# A nanobody against a DUF952 domain-containing protein

Target, a DUF952 domain-containing protein: MALIFHLTYKDAWEAAKPTGEYAAPSLVEEGFIHCSKDIPQLLKVSARLYPGDANLLVLDVDLDKLNSPIKEEPSRSGEIYPHIYGMLNADAVVRERVLKVDADGQHFLEV

Starting nanobody (VHH): EVQLVESGGGLVQAGGSLRLSCVASGITLSGKLMAWYRQPPGNERDWVATISSRGTYYADSVKGRFTVSRDNAKNTLYLQMNSLEPEDTATYYCWDPLHLIWGQGTLVTVSS

In silico complex, binder last:
Amino acid sequence: MALIFHLTYKDAWEAAKPTGEYAAPSLVEEGFIHCSKDIPQLLKVSARLYPGDANLLVLDVDLDKLNSPIKEEPSRSGEIYPHIYGMLNADAVVRERVLKVDADGQHFLEV
Amino acid sequence: EVQLVESGGGLVQAGGSLRLSCVASGITLSGKLMAWYRQPPGNERDWVATISSRGTYYADSVKGRFTVSRDNAKNTLYLQMNSLEPEDTATYYCWDPLHLIWGQGTLVTVSS
């Protein structure tokens, strides 16, 4: 099972999930949804863009179930990130995990 | 600039009804996913209802009592709340998850 990971706000996913599909703000603004290839890459993004934010979820996206195309594209740093070019169909999300914040303000996932 | 302004909250007796409004400016509501949330005193915000181009969706706790709708000509989102119960007491927010914009909220107090 090939997975990629999407970092989203709890409330954004909760509101969209019953409709069967999800769009991040970047889909409108940039034309695609930002994802990470693995959890270490996701945690770099969360620390850089959302330091200390306790309102985040990690969505495990199954590439075999995803309806929209993926492109692997470089960021400004040159690191390659998977991007979803279209809506994320909700049934491609096989796990949702709260991104926890420790006493030092660092993001982590419980196993 | 995008703004969402809720109104219509107030004090109502159990069993009563209220209609909340959310007027949008800077965006067009037609066809967009919009949601209602509520925050009971001292608690986290809870999802209440979603409207999208595909239909309307409700939390189990409000299904059959609440109806979300919109008036595209007035660029306004509505939440019709019937058969109100004391546990419906909360500040109600409309939300645009695509632009990550919350309204300021409108307080609903349901008394026994």

The site centered on a helical stretch of the target running from D11 to T19, flanked by Y9 on a strand and by residues E21 to E29. Numbering is sequential along each chain and follows no antibody scheme. All structures and binding effects described here were computed, and none was measured.

## 1. Y57L

Y57L, in CDR2, was predicted to be strongly deleterious. The tyrosine had rested against target P18 and T19, and with leucine the model found no reliable binding arrangement. A broad ring probably covered the proline better than a branched aliphatic side chain could.

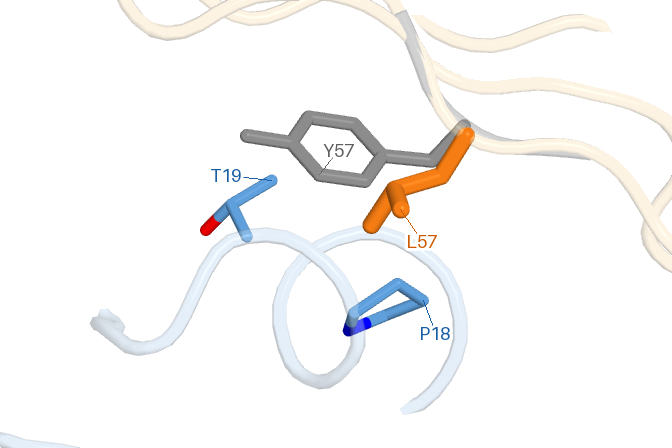
Y57L overlaid on the earlier pose near target P18 and T19, with the old side chain gray, the new one orange and target residues blue. Only one of the repeated predictions is pictured each time, with dashes for its possible hydrogen bonds; the discussion ignores those that don't recur across predictions.

## 2. L100Y

L100Y, in CDR3, was predicted to be neutral. Tyrosine lay against target Y9 as leucine had, and binder L98 picked up a contact with target P25. The starting design was retained.

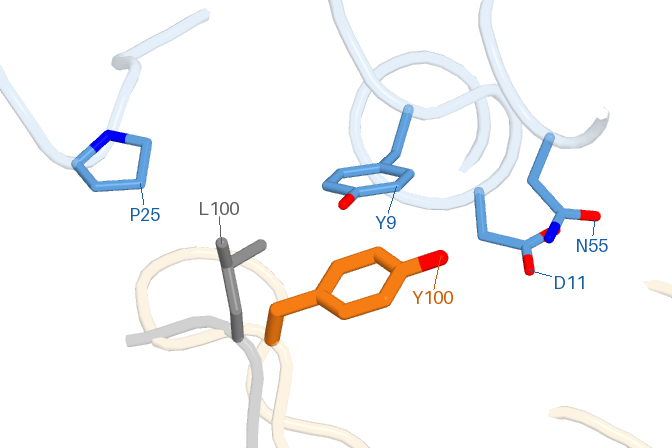
L100Y with target Y9, D11, P25 and N55.

## 3. H99Y

Predicted affinity was essentially unchanged by H99Y, also in CDR3. Neither histidine nor tyrosine touched the target consistently, so the new ring apparently had little to contribute. The change was not kept.

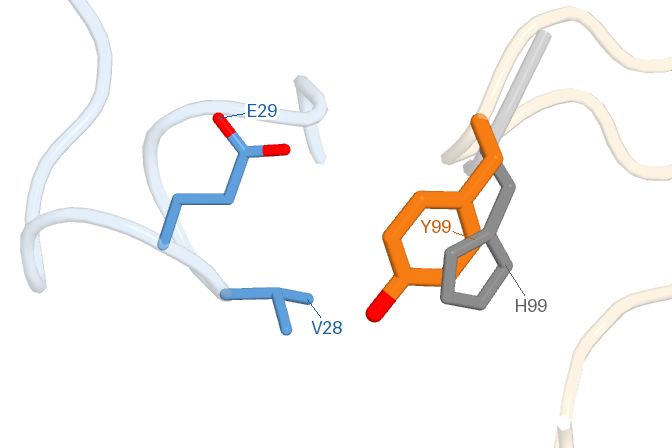
H99Y with target V28 and E29.

## 4. A35H + P97R

A35H + P97R was much less likely to bind, by the model. Binder A35, in CDR1, had grazed target A15, while P97, in CDR3, had sat against target A12. The mutant had no dependable placement. Larger polar side chains may have crowded this alanine-rich face, though neither change could be blamed individually.

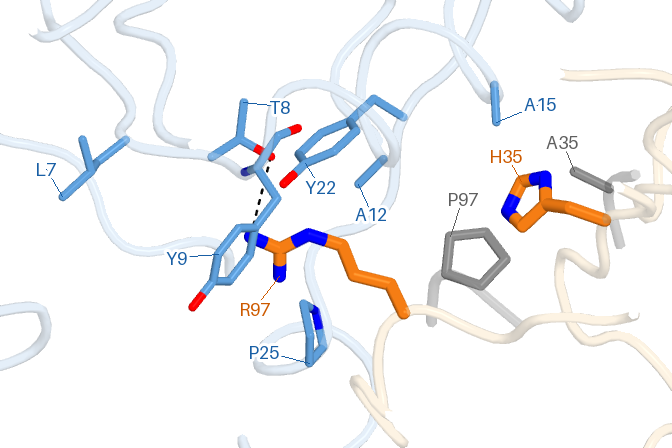
A35H + P97R with target L7, T8, Y9, A12, A15, Y22 and P25.

## 5. L33N + A35Y

The CDR1 pair L33N + A35Y was computed to be highly unfavorable. Binder L33 had made nonpolar contact with target A16, and A35 had lain just within reach of A15. No convincing complex emerged. Either the loss of leucine's hydrophobic surface or the added bulk at position 35 could have been responsible.

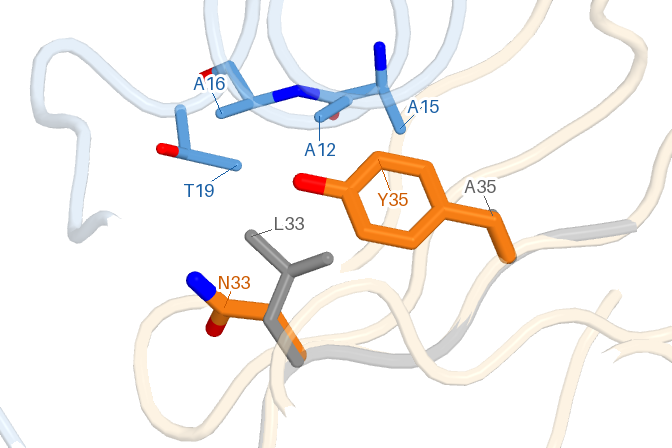
L33N + A35Y overlaid on the earlier pose, with target A12, A15, A16 and T19.

## 6. T50N + Y57R

With T50N + Y57R, both in CDR2, predicted affinity was much lower. Binder T50 had hydrogen-bonded to the backbone of target A15, and Y57 had covered P18 and T19. The mutant could not be placed with confidence. Replacing the ring may have been enough, as in mutant 1, so the effect of asparagine remained unknown.

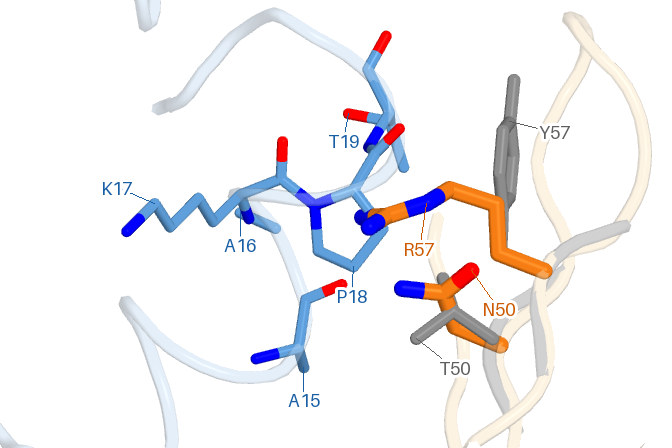
T50N + Y57R overlaid on the earlier pose, with target A15, A16, K17, P18 and T19.

## 7. L98Y

L98Y, in CDR3, was predicted to be deleterious. Leucine had nestled against target A23 and V28. Tyrosine kept V28 but left A23, reaching P25 and E29 instead. This shift suggested that the patch around A23 suited an aliphatic side chain better than a large, rigid ring.

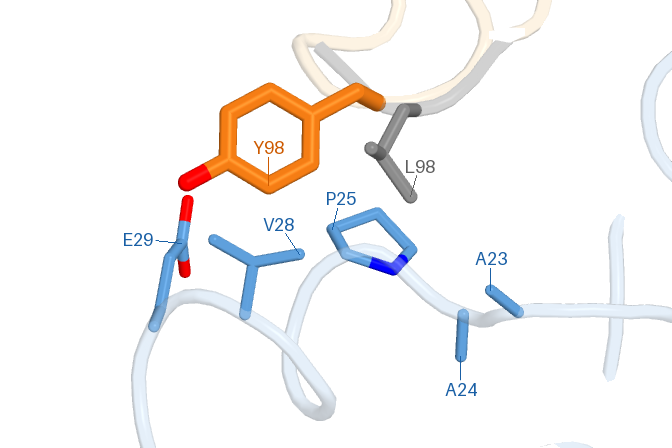
L98Y with target A23, A24, P25, V28 and E29.

## 8. S52N + W95L

S52N + W95L was computed to be highly favorable. In CDR2, serine had only brushed target T19, whereas asparagine settled against it. In CDR3, tryptophan had spanned target D11, A12 and A15, whereas leucine merely grazed D11. Meanwhile, binder P97 gained target A15, and L98 gained A24 and P25.

Removing the bulky indole may have let CDR3 seat more closely, although the two changes were never separated. Both were carried forward in the best design so far.

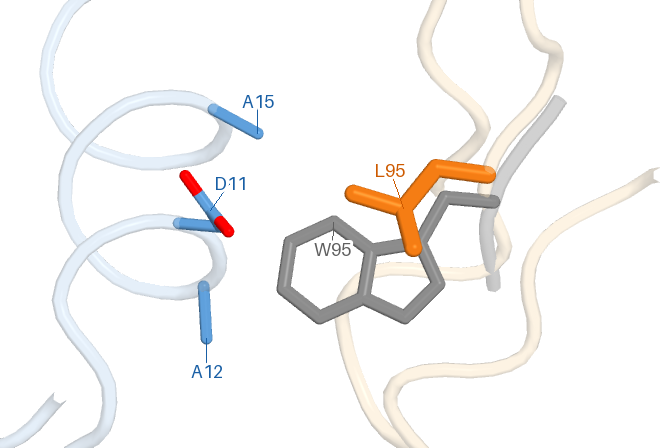
The W95L change with target D11, A12 and A15.

## 9. L100Y

On the new background, L100Y was predicted to be beneficial. Leucine had touched target Y9 and A12. Tyrosine kept Y9 and formed a hydrogen bond to D11, whose carboxylate is a natural partner for a hydroxyl. Binder L95 also closed onto D11, and P97 onto A12. The contrast with mutant 2 suggested that the effect depended on the surrounding residues. Y100 joined the best design so far.

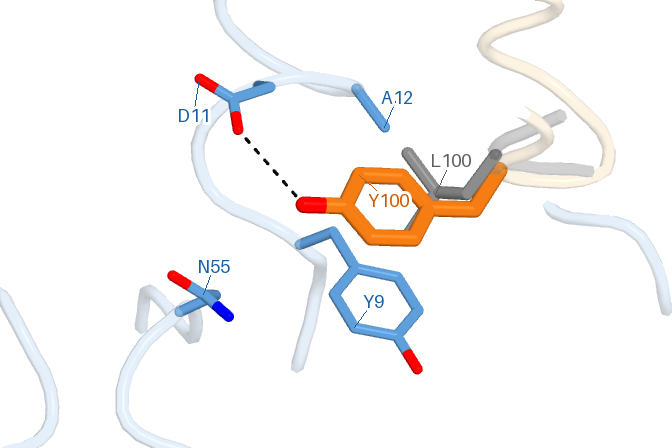
L100Y with target Y9, D11, A12 and N55.

## 10. L98I + Y100E

The model rated L98I + Y100E much less likely to bind. Binder L98 had covered target A23, A24 and P25, and Y100 had engaged Y9 and D11. The mutant yielded no trustworthy pose. Glutamate may have been repelled by D11, and isoleucine's branch near the backbone may have fitted poorly, but their effects could not be told apart.

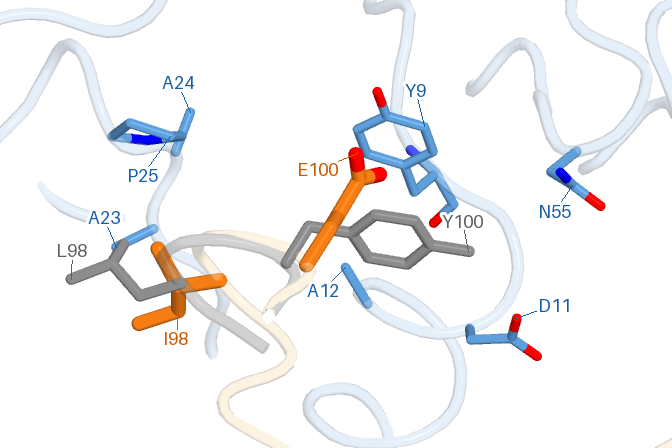
L98I + Y100E overlaid on the earlier pose, with target Y9, D11, A12, A23, A24, P25 and N55.

## 11. L98M + Y100M

L98M + Y100M left predicted affinity about the same. Binder M98 reproduced leucine's contacts with target A23, A24 and P25. M100 gave up the hydrogen bond to D11 but lay against Y9 and A12, while framework W47 lost target A15. Flexible nonpolar side chains thus seemed adequate at both positions. The pair was not adopted.

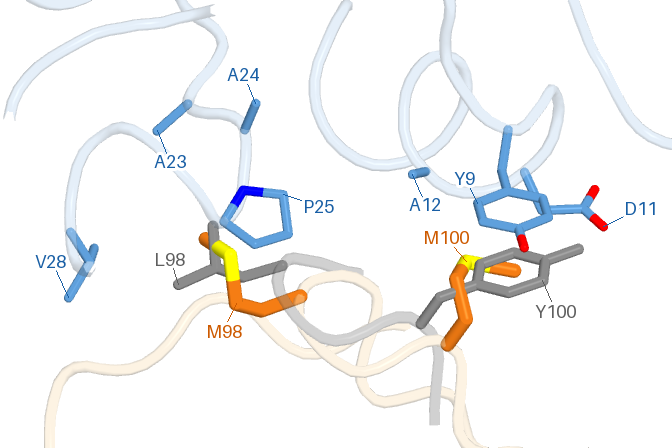
L98M + Y100M with target Y9, D11, A12, A23, A24, P25 and V28.

## 12. L33Y

Predicted affinity was lower with L33Y. Leucine had touched only target A16. Tyrosine contacted A15 as well and hydrogen-bonded to the backbone of A12 and A16, while binder T50 gained target T19. These richer contacts did not explain the decline, and L33 stayed.

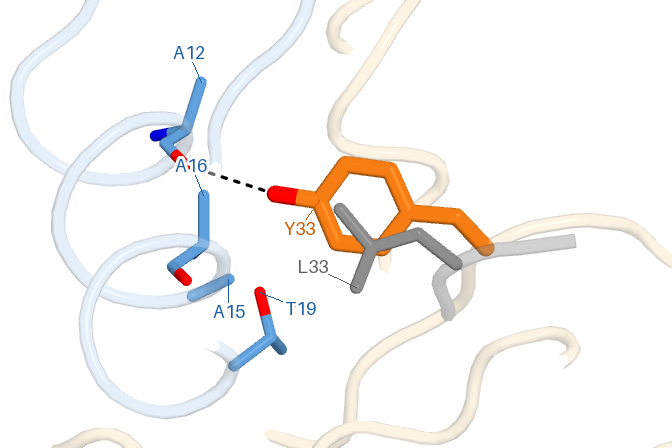
L33Y with target A12, A15, A16 and T19.

## 13. R54K + Y57V

R54K + Y57V, in CDR2, was computed to be unfavorable. Lysine preserved the salt bridge to target E21 but lacked arginine's packing against that residue and its hydrogen bond to the T19 backbone. Valine reached P18 but, unlike tyrosine, missed T19. Binder T50 gained packing against target A15 and T19, while L33 lost A16.

Both replacements offered less surface, which plausibly loosened the fit. The contacts did not reveal why this pair fared less badly than Y57L alone.

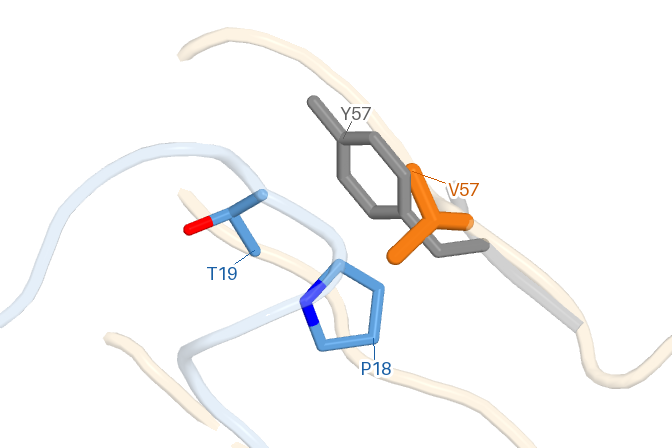
The Y57V change with target P18 and T19.

## 14. P97M + Y100M

P97M + Y100M was predicted to be strongly deleterious. Proline had sat on target A12 and A15, whereas M97 shifted to A15 and A16. M100 touched Y9 and A12 without tyrosine's bond to D11. Binder T50 gained target T19, but L33 lost A16, L95 lost D11 and L98 lost A24.

Because M100 had been tolerated in mutant 11, the loss of proline was the likelier cause. Its compact, rigid ring may have held CDR3 in shape against the helix.

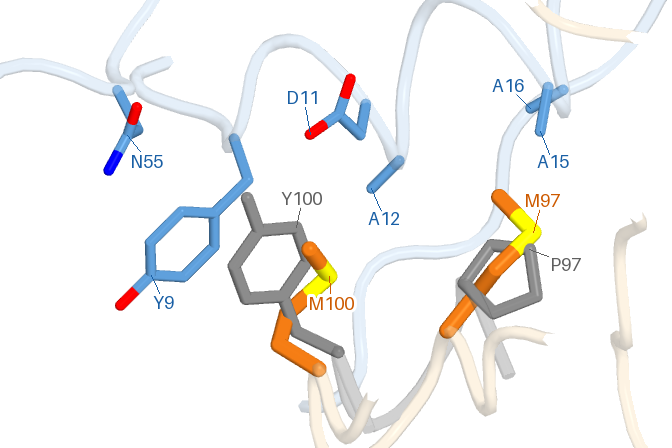
P97M + Y100M with target Y9, A12, D11, A15, A16 and N55.

## 15. H99Y

With H99Y, the design was more likely to bind, by the model. Histidine still had no persistent partner, but tyrosine now rested against target P25, a typical pairing of an aromatic ring with proline. That contact had been absent in mutant 3, so the intervening changes had probably brought it within reach. Y99 became part of the best design so far.

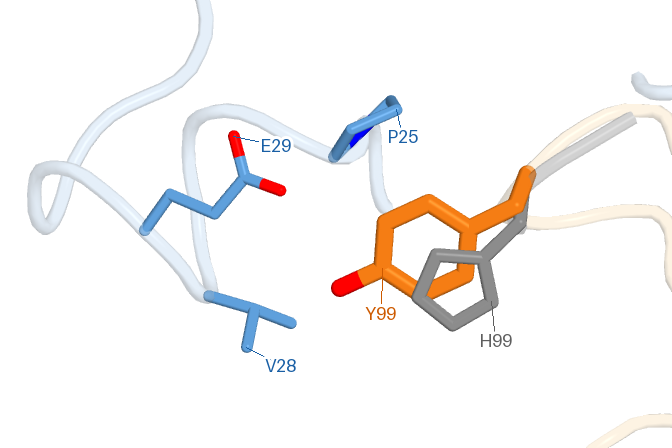
H99Y with target P25, V28 and E29.

## 16. T50M

T50M was computed to be very unfavorable. Threonine had hydrogen-bonded to the backbone of target A15, and with methionine no reliable complex was found. The longer side chain lacked a hydroxyl and probably had too little room so close to the helix.

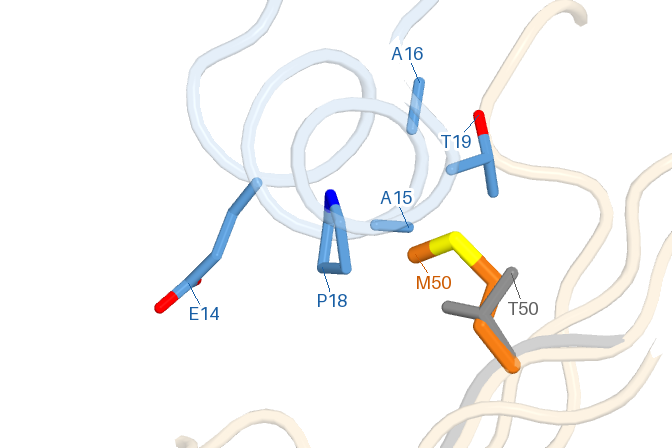
T50M overlaid on the earlier pose, with target E14, A15, A16, P18 and T19.

## 17. Y100L

The reversion Y100L was predicted to be neutral. Leucine lost the hydrogen bond but lay against target Y9, D11 and A12, while binder L95 lost D11 and P97 lost A12. Despite the gain in mutant 9, the hydroxyl appeared dispensable in this setting. Y100 was retained.

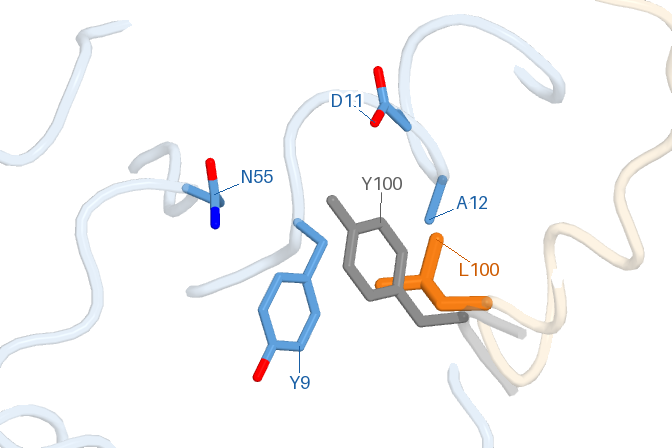
Y100L with target Y9, D11, A12 and N55.

## What this target wants from a binder

The best design overall was mutant 15, carrying S52N + W95L + H99Y + L100Y. Its interface was modelled with confidence, and its predicted affinity was much higher than that of the starting nanobody.

Final sequence: EVQLVESGGGLVQAGGSLRLSCVASGITLSGKLMAWYRQPPGNERDWVATINSRGTYYADSVKGRFTVSRDNAKNTLYLQMNSLEPEDTATYYCLDPLYYIWGQGTLVTVSS

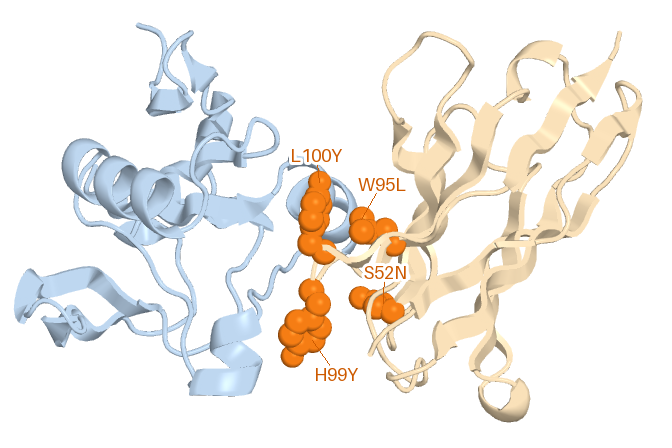
The final complex, with the target pale blue, the binder pale orange and side chains that differ from the start as orange spheres.

The predictions favored compact side chains against the alanine-rich helix: binder L33 on target A16, P97 on A12 and A15, and T50 bonded to the A15 backbone. Leucine at position 95 together with asparagine at 52 gave the only large predicted gain. Framework residues also carried the interface, though they were never varied: binder Y37 hydrogen-bonded to target D11 and E14, W47 covered E14, A15 and P18, and W102 lay against D11.

Around the helix, the predictions favored aromatic rings on the target's prolines, with binder Y57 on P18 and, once the other changes were present, Y99 on P25. Binder R54 supplied a positive charge for target E21. Position 98 accepted leucine or methionine over target A23 to P25, and position 100 accepted tyrosine, leucine or methionine beside Y9.

The predictions argued against tyrosine at binder positions 33 and 98, methionine at 50, and replacing the ring at 57. On the less certain evidence of paired changes, they also disfavored enlarging A35, replacing P97 and placing an acid at position 100, near target D11.